The target is a DUF551 domain-containing protein from Enterobacterales.

Target sequence: MANDNNGWIRCDEQLPLANRRVLVTTIYGHVVEAIRLKGNSFNRYGKEVAATHWQDLPEPAKKGIGNGK

Starting antibody Fv, numbered sequentially along each chain: VH: QVQLQESGPGLVKPSETLSLTCAVSGYSISGLSVFGWIRQPPGKGLEWIGSIHGDGSTHYNPSLKSRVTISVDTSKNQFSLKLSSVTAADTAVYYCAGLRFGRFHFDNWGQGTLVTVSS VL: QSVLTQPPSVSAAPGQKVTISCSGSSSDIEGLKISWYQQLPGTAPKKLIYDNNKRASGIPDRFSGSKSGTSATLGITGLQTGDEADYYCGTVMFNGTFVFGGGTKLEIK

In silico complex, binder last:
Amino acid sequence: MANDNNGWIRCDEQLPLANRRVLVTTIYGHVVEAIRLKGNSFNRYGKEVAATHWQDLPEPAKKGIGNGK
Amino acid sequence: QVQLQESGPGLVKPSETLSLTCAVSGYSISGLSVFGWIRQPPGKGLEWIGSIHGDGSTHYNPSLKSRVTISVDTSKNQFSLKLSSVTAADTAVYYCAGLRFGRFHFDNWGQGTLVTVSS
Amino acid sequence: QSVLTQPPSVSAAPGQKVTISCSGSSSDIEGLKISWYQQLPGTAPKKLIYDNNKRASGIPDRFSGSKSGTSATLGITGLQTGDEADYYCGTVMFNGTFVFGGGTKLEIK
């Protein structure tokens, strides 16, 4: 498991399953959500994303967690 | 403190290859380094040609991609541009410029070098 | 191919203010960081504004940047004759291409 880099997985070592929504890091360091398409490409709103790394989306925040004020 | 300096021939014949080098000073090229080539025809705007990371990975302007090669030589702390099959439309001032991974703007620019394609 | 569109020129008198627009044609621009570059006559461009609204080191606060939706604006107040230059906006697209606006010539009359 390649998680020494804050859970980021190199796209040249392992790709997510096709059609999986993931976070990606682009070649310039943007962090955005994208969908892995068949082949080795990533897509966001119908446009190519030049991704080098990916990770799974976090679980949603839990309701009602806060300072209790 | 970071300085970029372009060098290469100022005159290139049509159909030949334009070849430029950018020397980097002020730090050693690393995997976080990103360098770009940008050109400007006389009296016109800026056009990004392509970029290279310190690890050698590249990304090119789609309109030029078939004619462009950008490379890095970390032992010489330099990166280079080759643009093949030039025409008069490739006459421009050529700039090298740098940024770092995680930044989305060019921080440092070379002074530029005019390359004229004669014919 | 105008991903970023700028007016070709603007003009104003010394001491006045001017704005220069940079209009993005792609909705992706909404999530991107816009930079501005100043190119004085006969010189290389230099960084002026980055990350939409942050001034580069040494840039006086009469230069400002803002962004709303897919449009960015460079503002310059207290215009001086030394501000006469070409101004370019730019950004990196998610597909890895860097784009510049067409440039705006500022004339001080």

All structures and binding changes here come from computation, and none has been checked by measurement.

VH Phe104, in CDR-H3, rests against target Tyr28, Gly29 and His30. How is predicted binding affected by F104P?

Prediction: Very negatively. No reliable bound structure emerges. Proline removes the aromatic face and restricts the backbone, and either could unsettle the loop.

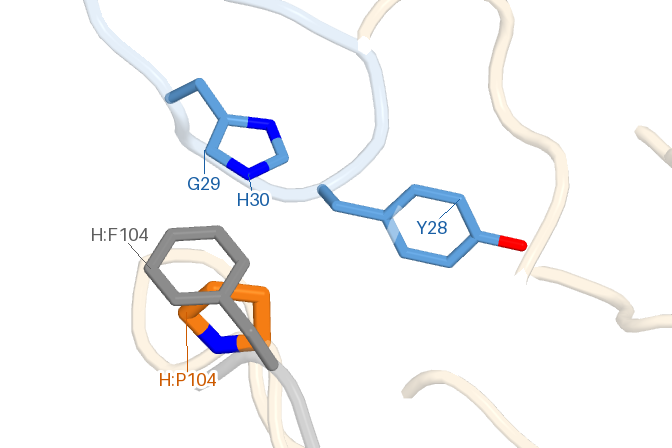
VH F104P beside target Tyr28, Gly29 and His30, with the old side chain gray, the new one orange and target residues blue. Here and below, any dashes link polar atoms that lie close in one sampled model; the text follows the consensus of the predictions, so the two can differ.

VH Val34, in CDR-H1, touches target Tyr28. How does V34I change modelled affinity?

Prediction: It probably raises it, and this mutant becomes the baseline. Isoleucine keeps the contact, and its extra carbon may fill the space beside the tyrosine ring more snugly.

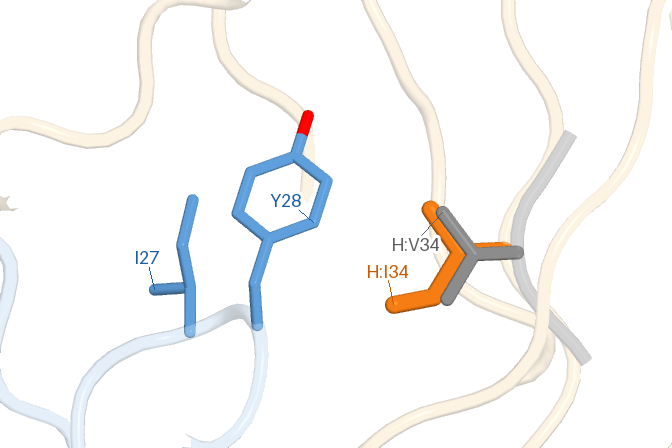
VH V34I near target Ile27 and Tyr28.

VL Asn95, in CDR-L3, lies against target Glu48. Judge the N95R mutant: does predicted binding drop?

Prediction: Yes, sharply, and the complex cannot be modelled with confidence. Arginine could in principle pair with glutamate, but the loop may depend on asparagine's particular shape.

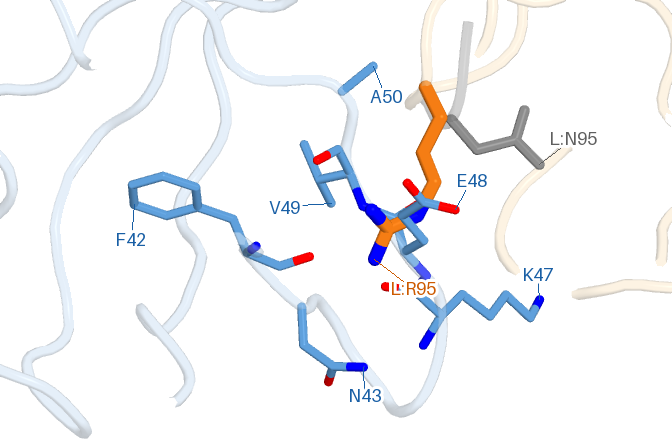
VL N95R overlaid on the baseline pose, near target Glu48, Val49 and Ala50.

VH Phe101, in CDR-H3, spans target Thr25, Ile27, Tyr28 and Gly29. How is predicted binding affected by F101Y?

Prediction: It isn't, really, so the baseline stays. Tyrosine loses Thr25 but keeps the other contacts, suggesting that the shared ring does the work and the hydroxyl adds little.

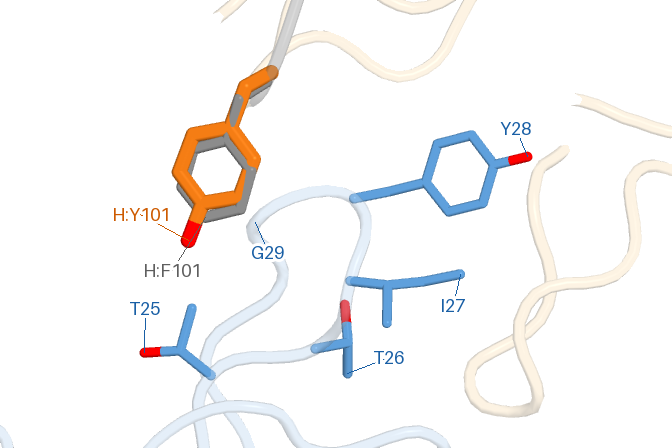
VH F101Y beside target residues Thr25 through Gly29.

VH Phe104 covers target Tyr28, Gly29 and His30. How does F104M change modelled affinity?

Prediction: It probably lowers it. Methionine reaches the same residues, but VH His53 loses a hydrogen bond to the backbone of target Ile27. A flexible chain may brace this patch less well than a flat ring.

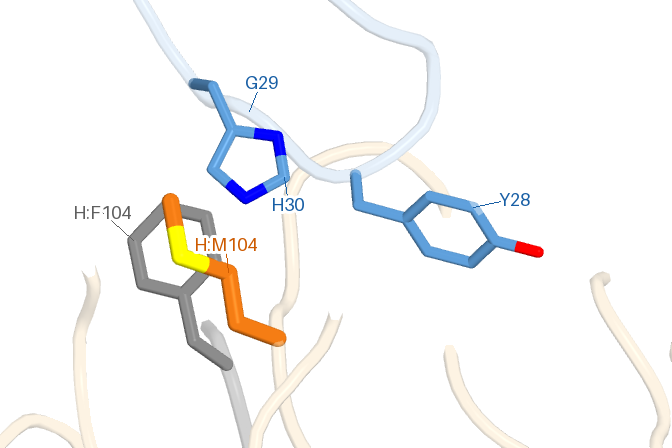
VH F104M beside target Tyr28, Gly29 and His30.

VL Val92, in CDR-L3, contacts target Tyr28 and His30, and its backbone hydrogen-bonds to His30. Judge the V92A mutant: does predicted binding drop?

Prediction: No, it climbs, and V92A joins VH V34I in the baseline. Alanine gives up packing against His30 but keeps the hydrogen bond and the Tyr28 contact. Valine's branches may have crowded the site.

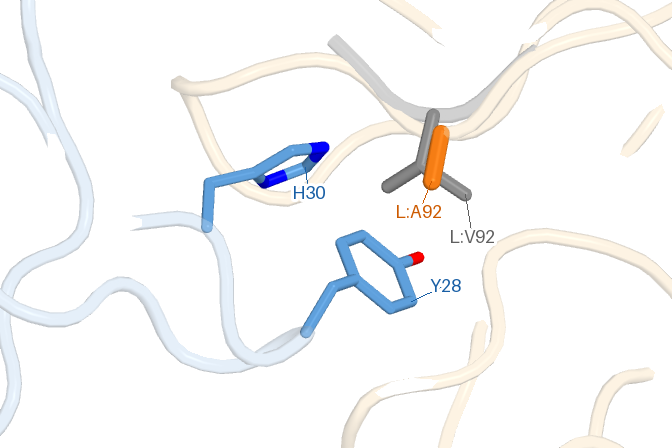
VL V92A beside target Tyr28 and His30.

In this baseline, VL Asn95 only grazes target Glu48, Val49 and Ala50. How is predicted binding affected by N95R now?

Prediction: Very negatively again, with no dependable placement on the target. Trimming VL position 92 does not appear to make arginine any easier to accommodate.

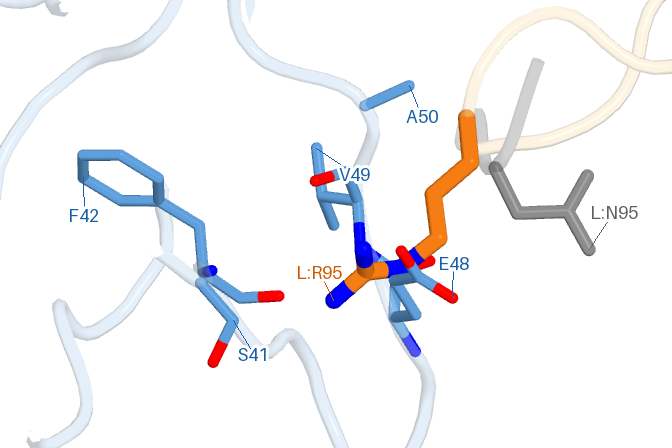
VL N95R overlaid on the baseline pose, near target Phe42, Glu48, Val49 and Ala50.

VL Ala92 touches target Tyr28 and makes a backbone hydrogen bond to target His30. How does A92G change modelled affinity?

Prediction: It probably lowers it greatly, and the binding mode becomes uncertain. Glycine removes the remaining methyl group and loosens the backbone, so this position seems to need a small side chain rather than none.

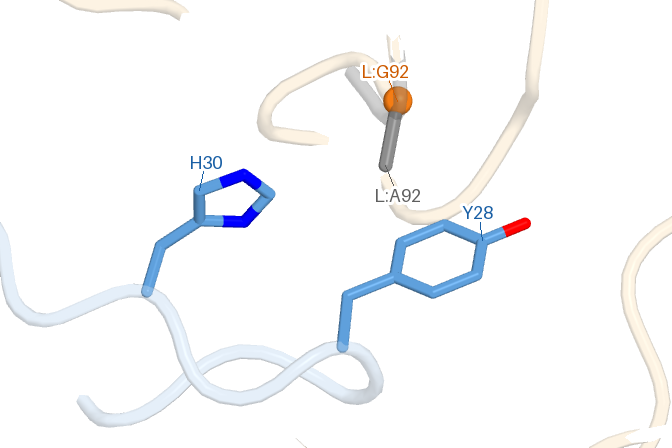
VL A92G overlaid on the baseline pose, beside target Tyr28 and His30.

VL Asn95 brushes target Glu48, Val49 and Ala50. Judge the N95I mutant: does predicted binding drop?

Prediction: Yes, steeply, and no convincing complex forms in the model. Asparagine readily adopts turn conformations that branched isoleucine resists, which may matter here.

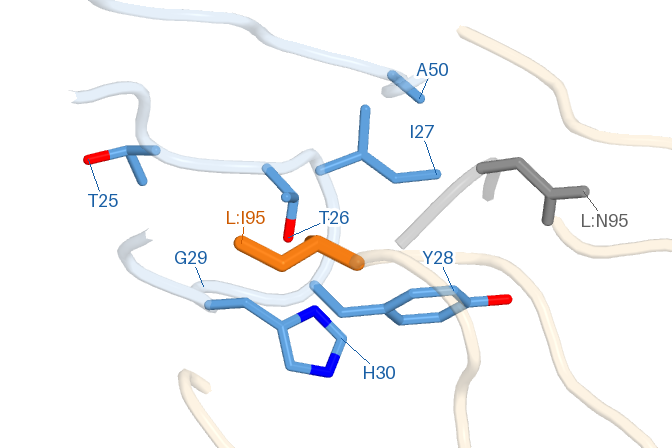
VL N95I overlaid on the baseline pose, near target Thr25 through His30 and Ala50.

VL Phe94, in CDR-L3, nestles against target His30, Val32 and Arg44, and shares a backbone-to-backbone hydrogen bond with target Ala50. How is predicted binding affected by F94W?

Prediction: Very negatively. Tryptophan retains all these contacts, so they do not explain the loss. Its larger ring system may fit only with strain.

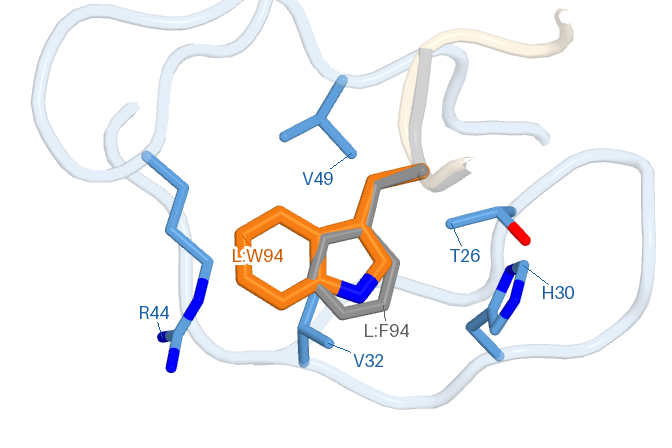
VL F94W among target His30, Val32, Arg44 and Val49.

Starting again from VL Phe94 and those same contacts, how does F94Q change modelled affinity?

Prediction: It probably lowers it greatly. Glutamine keeps target His30 and the backbone bond but loses Val32 and Arg44, while VL Leu32 parts from target His30. Together with tryptophan, this suggests a site suited to a nonpolar ring of phenylalanine's size.

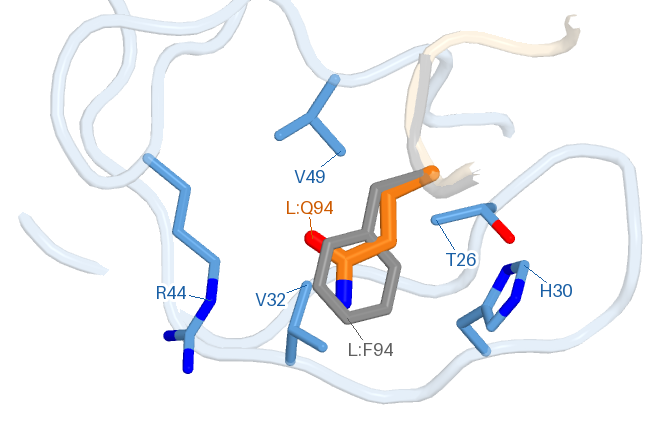
VL F94Q among target His30, Val32, Arg44 and Val49.

VL Asn95 sits lightly on target Glu48, Val49 and Ala50. Judge the N95H mutant: does predicted binding drop?

Prediction: Yes, heavily, leaving no trustworthy bound structure. Histidine can donate and accept hydrogen bonds as asparagine does, so polarity alone seems insufficient.

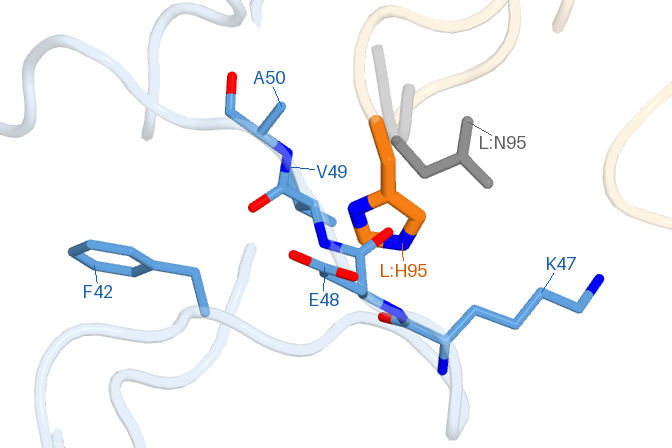
VL N95H overlaid on the baseline pose, near target Lys47 through Ala50.

With VL Asn95 still skimming target Glu48, Val49 and Ala50, how is predicted binding affected by N95G?

Prediction: Very negatively, and the antibody's placement is again unclear. Glycine adds no bulk and suits turns, so neither crowding nor backbone strain explains every replacement. The asparagine side chain may itself hold CDR-L3 in shape, though its faint target contacts cannot establish this.

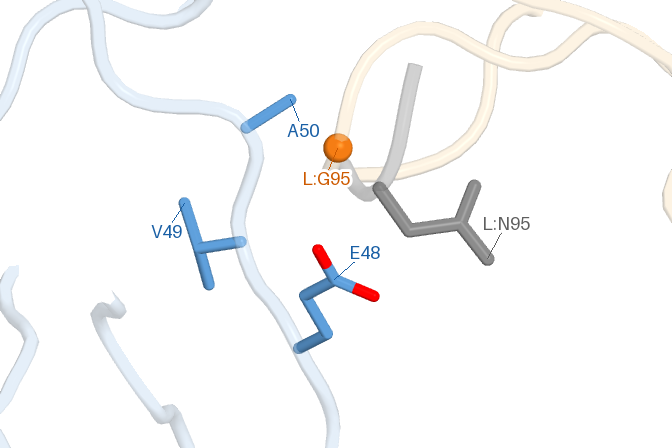
VL N95G overlaid on the baseline pose, near target Glu48, Val49 and Ala50.

VL Asp28, in CDR-L1, forms a salt bridge with target Lys47. How does D28W change modelled affinity?

Prediction: It probably lowers it greatly. Tryptophan leans on Lys47 but cannot pair with its charge. VL Ser26 also loses its hydrogen bond to that lysine, and VL Leu32 its contact with target His30, suggesting that the salt bridge helps position the loop.

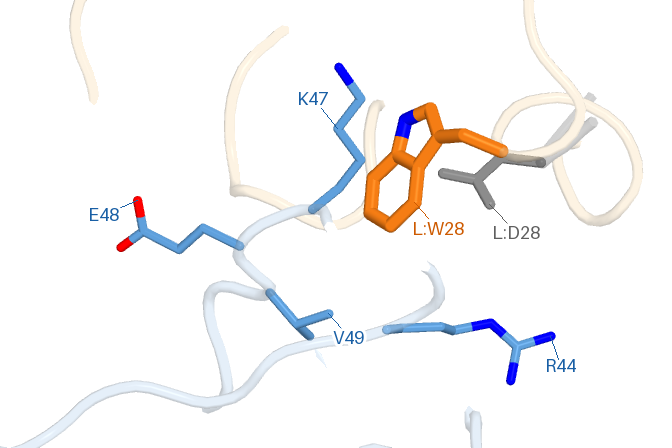
VL D28W near target Arg44, Lys47, Glu48 and Val49.

VL Gly96, in CDR-L3, hydrogen-bonds through its backbone to target Tyr28. Judge the G96E mutant: does predicted binding drop?

Prediction: Yes, severely, and modelling yields no credible complex. Such a close backbone approach may leave no room for a charged side chain, or may require glycine's flexibility.

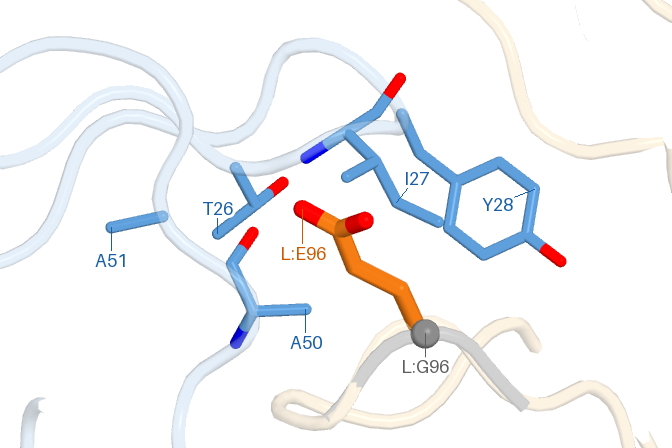
VL G96E overlaid on the baseline pose, near target Thr26, Ile27, Tyr28 and Ala50.

VH Phe35, in CDR-H1, makes no lasting contact with the target. How is predicted binding affected by F35W?

Prediction: Positively, and the change is carried forward. Tryptophan makes no lasting contact either, so the gain appears indirect. It might improve packing within the antibody and steady neighboring VH Ile34.

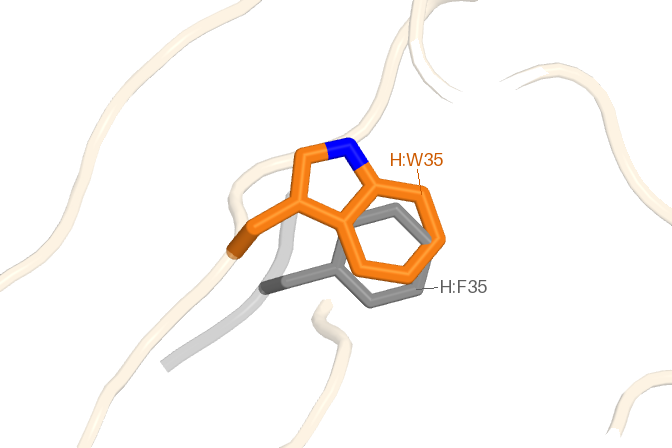
VH F35W, with no target residue close enough to be drawn.

The best design overall combines VH V34I/F35W with VL V92A. It is predicted to bind far better than the starting antibody, and its interface is modelled with confidence.

Final sequence: VH: QVQLQESGPGLVKPSETLSLTCAVSGYSISGLSIWGWIRQPPGKGLEWIGSIHGDGSTHYNPSLKSRVTISVDTSKNQFSLKLSSVTAADTAVYYCAGLRFGRFHFDNWGQGTLVTVSS VL: QSVLTQPPSVSAAPGQKVTISCSGSSSDIEGLKISWYQQLPGTAPKKLIYDNNKRASGIPDRFSGSKSGTSATLGITGLQTGDEADYYCGTAMFNGTFVFGGGTKLEIK

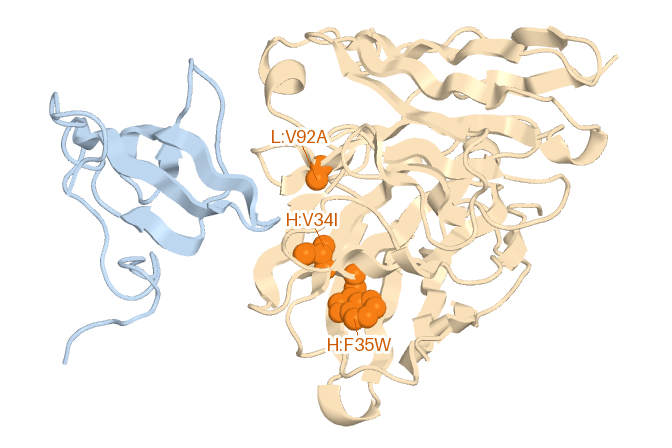
The final complex, with the target pale blue, the binder pale orange and side chains that differ from the start as orange spheres.

The predictions favor a binder that closely surrounds target Ile27 through His30, especially Tyr28. That tyrosine is enclosed by VH Ile34, His53, Leu99, Phe101 and Phe104 and VL Ala92, and hydrogen-bonds with the backbones of VH Gly102 and VL Gly96 and Thr97. Here the models prefer isoleucine at VH 34, phenylalanine or tyrosine at VH 101, phenylalanine at VH 104 and alanine at VL 92, with tryptophan at VH 35 away from direct contact.

Beyond that patch, they favor phenylalanine at VL 94 against target His30, Val32 and Arg44, and a negatively charged aspartate at VL 28 facing target Lys47. They argue against losing the ring at VH 104, removing the side chain at VL 92, making VL 94 larger or polar, or trading the salt bridge for bulk. They also favor keeping VL Gly96 and Asn95, the latter tolerating none of the replacements tried despite its slight contact with the target.